# An antibody Fv against a cyanobacterial anti-sigma factor antagonist

Our target was an anti-sigma factor antagonist from Cyanobacteriota: MDLGVHVIEPSGILDGTQTAAFRQQVDVALEKDAKVLLIDLKDITFVDSSGLGVLVACLKNARTAGCKMYVCSINDQIRMLFELTSMDRVFEIFEDRAAFEAAVLK

Our starting antibody Fv was: VH: EVQLVQSGAEVKKPGSSVKVSCKASGGSFKFAYYSWVRQAPGQGLEWMGGIHPIFDITNYAQKFQGRVTITADESTSTAYMELSSLRSEDTAVYYCARYYNGPEPEVSWGQGTLVTVSS VL: NFMLTQPHSVSESPGKTVTISCTRSSGSDFRLFVYWYQQRPGSAPTTVIYRSDDQQSGVPDRFSGSIDSSSNSASLTISGLKTEDEADYYCQSSKYPGGYEVFGGGTKLTVL

Predicted complex (target, then binder):
Amino acid sequence: MDLGVHVIEPSGILDGTQTAAFRQQVDVALEKDAKVLLIDLKDITFVDSSGLGVLVACLKNARTAGCKMYVCSINDQIRMLFELTSMDRVFEIFEDRAAFEAAVLK
Amino acid sequence: EVQLVQSGAEVKKPGSSVKVSCKASGGSFKFAYYSWVRQAPGQGLEWMGGIHPIFDITNYAQKFQGRVTITADESTSTAYMELSSLRSEDTAVYYCARYYNGPEPEVSWGQGTLVTVSS
Amino acid sequence: NFMLTQPHSVSESPGKTVTISCTRSSGSDFRLFVYWYQQRPGSAPTTVIYRSDDQQSGVPDRFSGSIDSSSNSASLTISGLKTEDEADYYCQSSKYPGGYEVFGGGTKLTVL
């Protein structure tokens, strides 16, 4: 079992009102020396520009901490946002958690 | 159409570094993604890494981890790729490519930069 | 990680139609974004298909792209072949939207 794996499952809408809470969950995982971080967006219905900004900030913080951050379970709205901003070329994205586990955790 | 103009050919010794530039003109620099791709003689295309300039986020191919550094300078609309600890097998043509998904979406390629590594 | 597999070479006569396949080596993808590049000898690549089925500006209508999600593959179809189409053709996709980029091995098209 890989003890350095941490999964964060936010819910609702990832916007300016939720960025601090989401950021804190990521910061806690990084302070616990997570080596792999999965952001599972299956329960998120919408991401705006502030939500995208916090995802980017978390990716940078994970890289600084030596942690690989992955994303999974994006819906069509999130996919369009990533595509329009070219963030689909930056985030490592899996279809769902099972696909992540198969590819990253064997 | 955006034009990507790369720096000129270079001859380098093993163990040294090379820094190739890619200047974009005729379109948005900050909302495009820039990849670096190389092609050894007689070989196919090989992705090295890329950068999203507005967020200053890079991705690197695992093969080049630790040897490649990709940067961007928005004030000059120029992306850079630096490859260190050069070996003879790094002899290749190095290309930049610009991926843009906004109005009038496109993928554009620079003309290529030949880097020759020989003693 | 995955590979993109292309036929090593294809050939066809002027005026005919050729299809070049690009098959992903592993698992279903949430969505397969595929770009197609043409490279003539001694030249830089140029883009013929943007994001699976959109032509880049200035590309002749006879170049078309398609996706077959059931077979995890993409195709470049060139109709009305001309001798000037003789080139190497590369497909390229990102690992699941995002992450690192993967190129196919290239297909040499010969127009007889």

Numbering is sequential along each chain. Binder residues carry VH or VL, and unlabelled residues are the target's. All the structures and binding outcomes here were computed, not measured.

Picture the site in three parts. VH CDR-H2 covered a hydrophobic patch of V56, L59, M87 and V90, bordered by K60 and R63. Both chains met a charged stretch containing R79, E83 and R89. And VL CDR-L3 reached an edge running from E92 to E95.

Each round was compared with the baseline, the best design up to that point.

## Around R79 and R89

We began with VL F30Y, at a CDR-L1 phenylalanine that rested against R79. Predicted affinity rose, and this variant became the baseline. The tyrosine lay against E95 instead. Perhaps a ring with a polar tip suited this charged surface better.

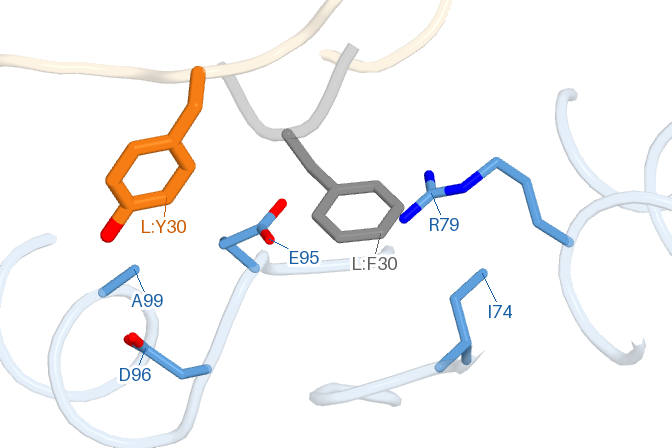
VL F30Y near target R79 and E95, with the old side chain gray, the new one orange and target residues blue. Only one of the repeated predictions is pictured each time, with dashes for its possible hydrogen bonds; the discussion ignores those that don't recur across predictions.

Round two paired VH Y99Q with VL P97L. The tyrosine had leaned on R89, while the proline only grazed E92. The modelled interface was likely worse than the baseline's, and the pair was dropped. The glutamine touched and hydrogen-bonded to R89, and the leucine reached I93 and F94. But VL Y35 lost its hydrogen bond to R89, and VH F31 let go of T85 and S86. Those losses may have outweighed the gains, though we cannot blame either mutation alone.

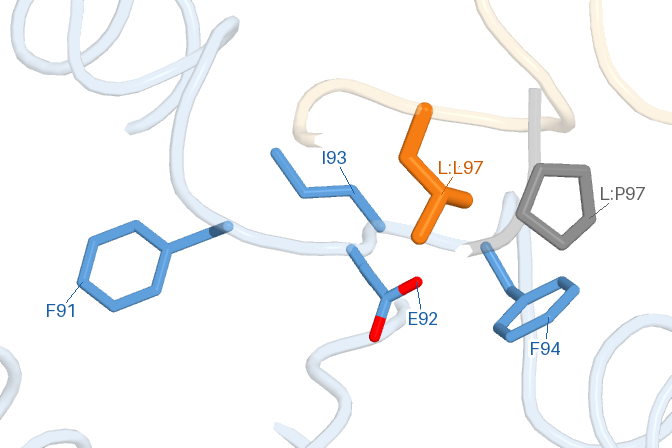
VL P97L near target E92, I93 and F94, with the old binder laid onto the new pose.

Next came VL E101A, at a CDR-L3 glutamate that formed a salt bridge with R89. It was predicted to bind far more loosely than the baseline, so the glutamate stayed. The variant could not be placed reliably on the target, which suggests that this charge pair helped anchor the complex.

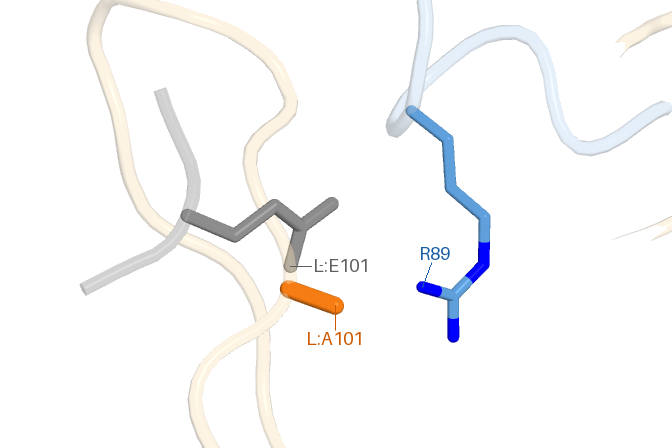
VL E101A beside target R89.

Round four modified the same loop through VL K95R, where the lysine had no consistent target contact. Predicted affinity held about steady, and the baseline stood. Arginine found no lasting partner either, so exchanging these positive side chains probably changed little at the interface.

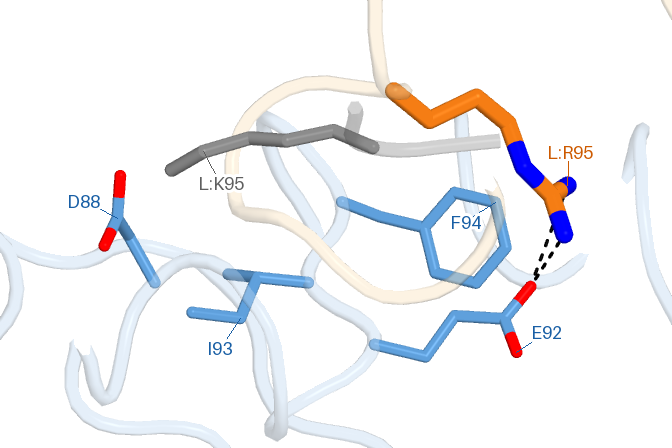
VL K95R with target D88, E92, I93 and F94.

## The VH loops and the hydrophobic patch

Round five combined VH F55Y and VH T58A in CDR-H2. The phenylalanine sat on V56 and M87 with a backbone hydrogen bond to K60, and the threonine's backbone bonded to R63. The prediction flagged an affinity loss, and neither mutation was kept. All those contacts survived, so they don't explain the result. A hydroxyl near hydrophobic residues, or the loss of threonine's influence on loop shape, might have been responsible.

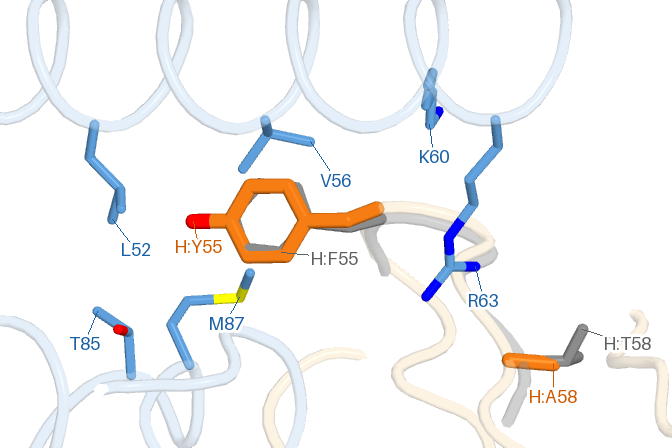
VH F55Y and VH T58A with target V56, K60, R63 and M87.

VH Y99L returned to the CDR-H3 tyrosine lying against R89. For this variant, predicted affinity fell, leaving the baseline unchanged. Leucine still touched R89, and VH N101 gained a hydrogen bond to S86, but VH Y33 lost V90 and VH F31 again lost T85 and S86. Since both replacements shared that last effect, the aromatic ring may have helped position neighbouring CDR-H1.

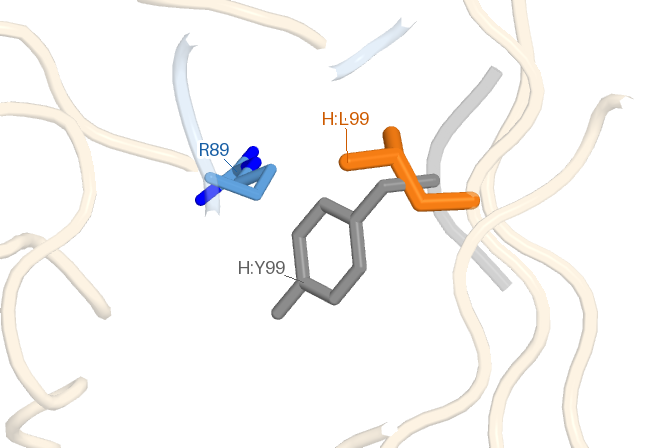
VH Y99L beside target R89.

Round seven brought VH Y33F together with VH H52L. The tyrosine touched R89 and V90. The histidine touched S86, M87 and V90 and hydrogen-bonded to the T85 backbone. The computed interface was likely better than the baseline's, and both mutations were carried forward.

Phenylalanine kept R89, and leucine kept S86 and M87. Elsewhere, VH F55 reached target L52, VH I57 met R63 and VL R31 bridged to E83, although VH F31 lost T85 and S86. Less polar side chains may have let the loops settle better around the hydrophobic patch, even at the price of hydrogen bonds. The credit belongs to the pair.

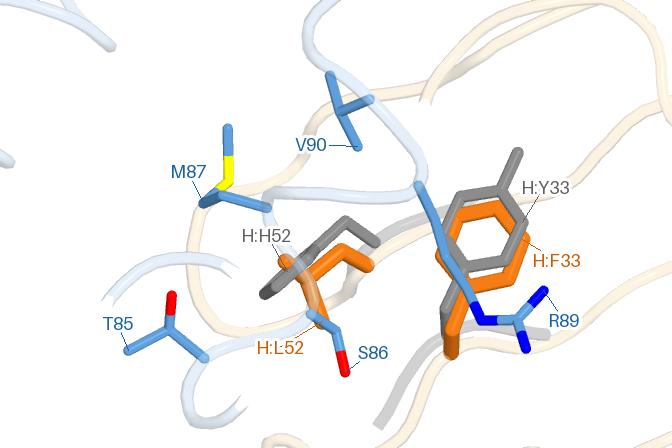
VH H52L and VH Y33F with target T85, S86, M87, R89 and V90.

## The charged stretch and its flanks

Round eight tried VL Y30R. By now that tyrosine only brushed I74, R79, I93 and E95. The variant was predicted to bind more loosely than the baseline and was set aside. Arginine rested on I93 but brought its positive charge close to R79, making repulsion a likely reason.

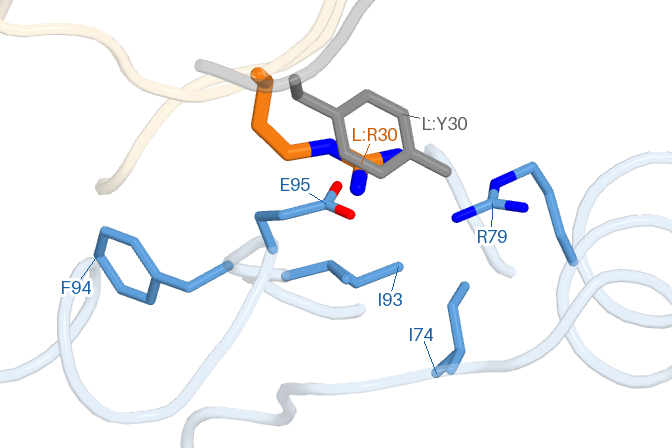
VL Y30R with target I74, R79, I93 and E95.

Then the binder was modified through VH L52Y and VL Y96G. The leucine had contacted S86 and M87, and the tyrosine E92 and F94. Predicted affinity fell sharply, and both mutations were discarded. VH Y52 added a contact with V90, but VH I57 came away from L59 and R63, and VL G96 held nothing consistently. The larger ring may have displaced CDR-H2, or glycine may have loosened CDR-L3.

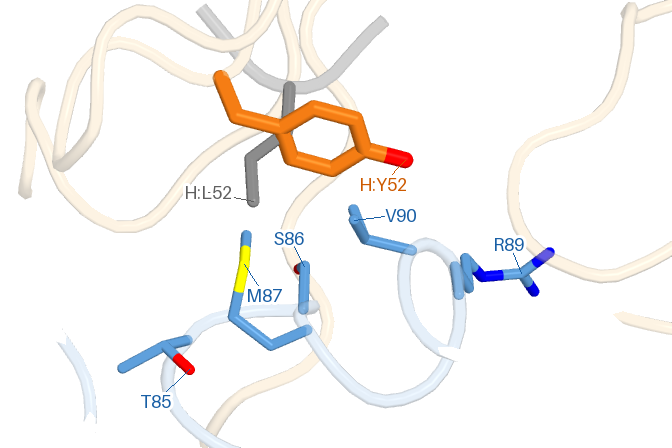
VH L52Y with target S86, M87 and V90.

In round ten, VL Y35A replaced a tyrosine that hydrogen-bonded to R89. The prediction pointed to an affinity loss, so the tyrosine remained. Alanine made no stable contact, and both the VH I57 contact with R63 and the VL R31 bridge to E83 disappeared. A methyl group presumably lacked the reach and polarity to hold R89.

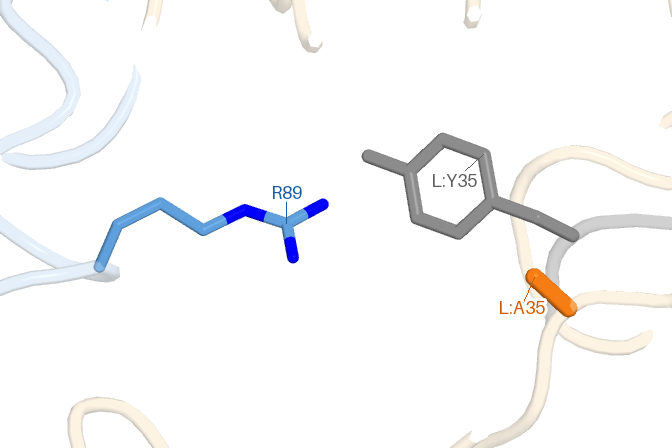
VL Y35A beside target R89.

VL R51K changed the CDR-L2 arginine that formed salt bridges with E83 and D88. Modelled affinity fell relative to the baseline, and arginine was retained. Lysine kept those bridges, but VH N101 and VL R31 lost their bonds to E83, and VH I57 left R63. New VH contacts with S86, M87 and V90 evidently did not compensate. Arginine's broader charged group may have organised this region better.

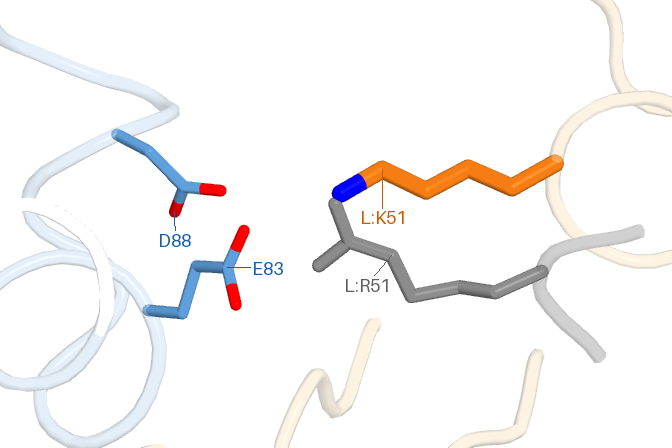
VL R51K with target E83 and D88.

Round twelve was VL Y96T, at the ring lying on E92 and F94. The predicted interface was likely about equal to that of the baseline, which we kept. Threonine had no persistent contact, and VL R31 lost its bridge to E83, so both ring and bridge looked dispensable. That shifts suspicion for round nine toward VH L52Y, although glycine could disturb a loop in ways threonine would not.

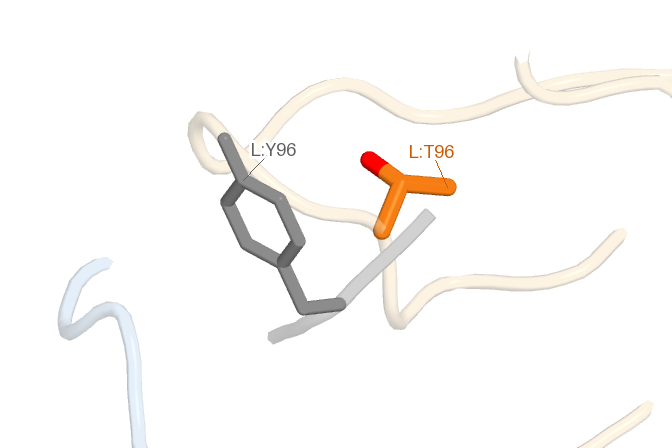
VL Y96T, with the old binder laid onto the new pose and no target residue near enough to draw.

Next, VH F33P arrived with VL Y30K. The phenylalanine pressed against R89, while the tyrosine skimmed I74, R79, I93 and E95. The pair was predicted to bind far more loosely than the baseline and went no further. No dependable pose emerged, so we have no contacts to read. Proline might have distorted CDR-H1, and lysine might have been repelled by R79.

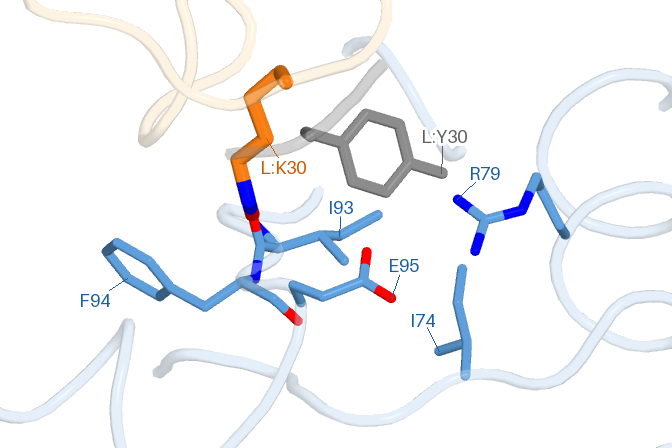
VL Y30K with target I74, R79, I93 and E95.

## From K60 across to R89

Round fourteen made VH D56L, at a CDR-H2 aspartate in glancing contact with K60. With this mutation, predicted affinity dropped, and the baseline stood. Leucine found no regular partner. VH I57 shifted from K60 and R63 toward V56, and VL R31 lost E83, while CDR-H1 gained contacts with S86 and V90. The negative charge may have helped hold CDR-H2 beside this positive rim.

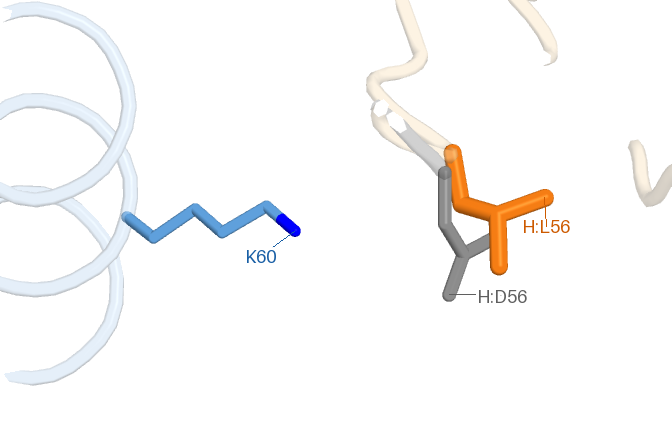
VH D56L near target K60.

VH N59W replaced an asparagine that hydrogen-bonded to the R89 backbone. The prediction flagged a large affinity loss, and the mutation was rejected. Tryptophan touched V90, but the hydrogen bond was gone, VH L52 left M87, and VH I57 left L59 and R63. Its bulk probably wedged the loop away from the patch.

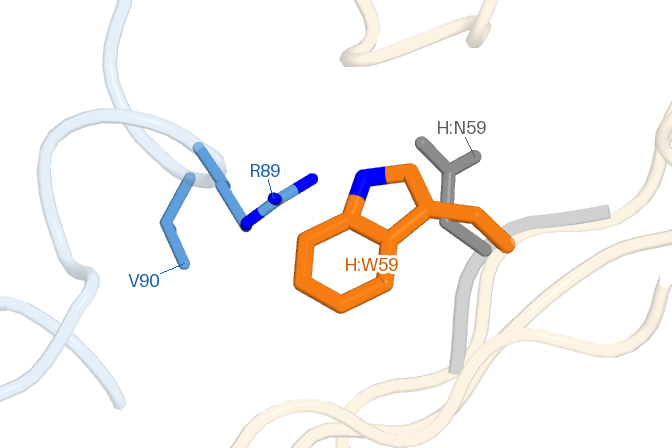
VH N59W with target R89 and V90, the old binder laid onto the new pose.

Round sixteen introduced VL S94L, at a CDR-L3 serine with no sustained target contact. For this variant, predicted affinity rose, and it became the baseline. Leucine settled against R89, and VH F33 gained a contact with S86. Arginine offers a hydrocarbon stem as well as a charge, and leucine plausibly filled unused space alongside it.

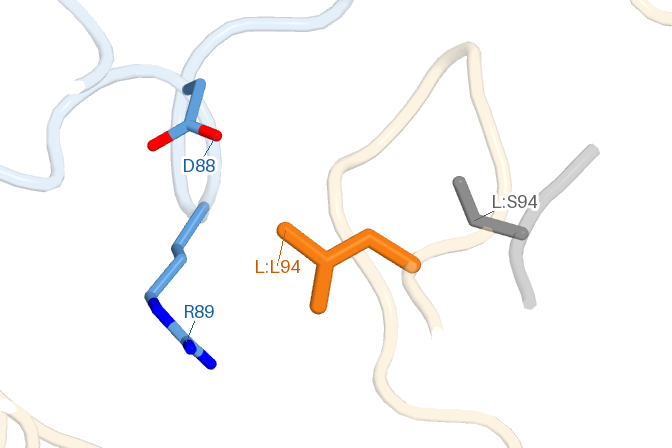
VL S94L with target D88 and R89.

## The whole interface

That variant was the best overall, carrying VH Y33F, VH H52L, VL F30Y and VL S94L. It was predicted to bind far better than the start, with a confidently modelled interface.

Its sequence was: VH: EVQLVQSGAEVKKPGSSVKVSCKASGGSFKFAFYSWVRQAPGQGLEWMGGILPIFDITNYAQKFQGRVTITADESTSTAYMELSSLRSEDTAVYYCARYYNGPEPEVSWGQGTLVTVSS VL: NFMLTQPHSVSESPGKTVTISCTRSSGSDYRLFVYWYQQRPGSAPTTVIYRSDDQQSGVPDRFSGSIDSSSNSASLTISGLKTEDEADYYCQSLKYPGGYEVFGGGTKLTVL

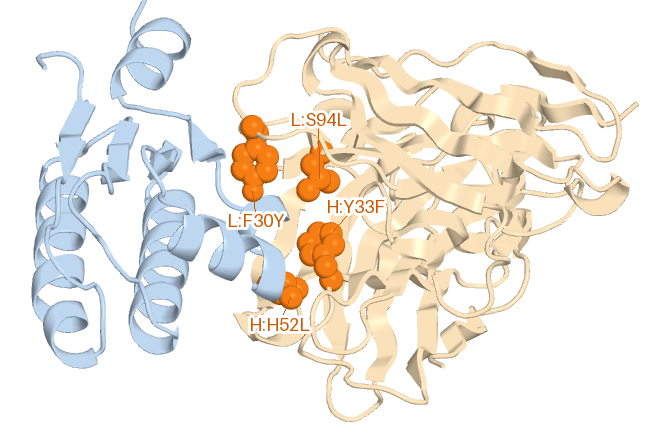
The whole final complex, with the target pale blue, the binder pale orange and side chains that differ from the start as orange spheres.

So what does this target want? The predictions favored surrounding R89, with a negative charge at VL E101, hydrogen bonds from VL Y35 and VH N59, aromatic rings at VH Y99 and VH F33, and an aliphatic side chain at VL L94.

Over the hydrophobic patch, they favored nonpolar VH L52, tested together with VH F33, alongside VH F55 and VH I57, with acidic VH D56 near K60. On the charged stretch, they preferred arginine to lysine at VL R51, facing E83, and a neutral, polar ring at VL Y30. VL K95 and VL Y96 each tolerated a substitution.

They disfavored positive charge near R79, trimming the side chains around R89, and extra bulk at VH N59 and possibly VH L52. New contacts alone were not enough, since several variants gained one, lost others nearby and were predicted to bind less well.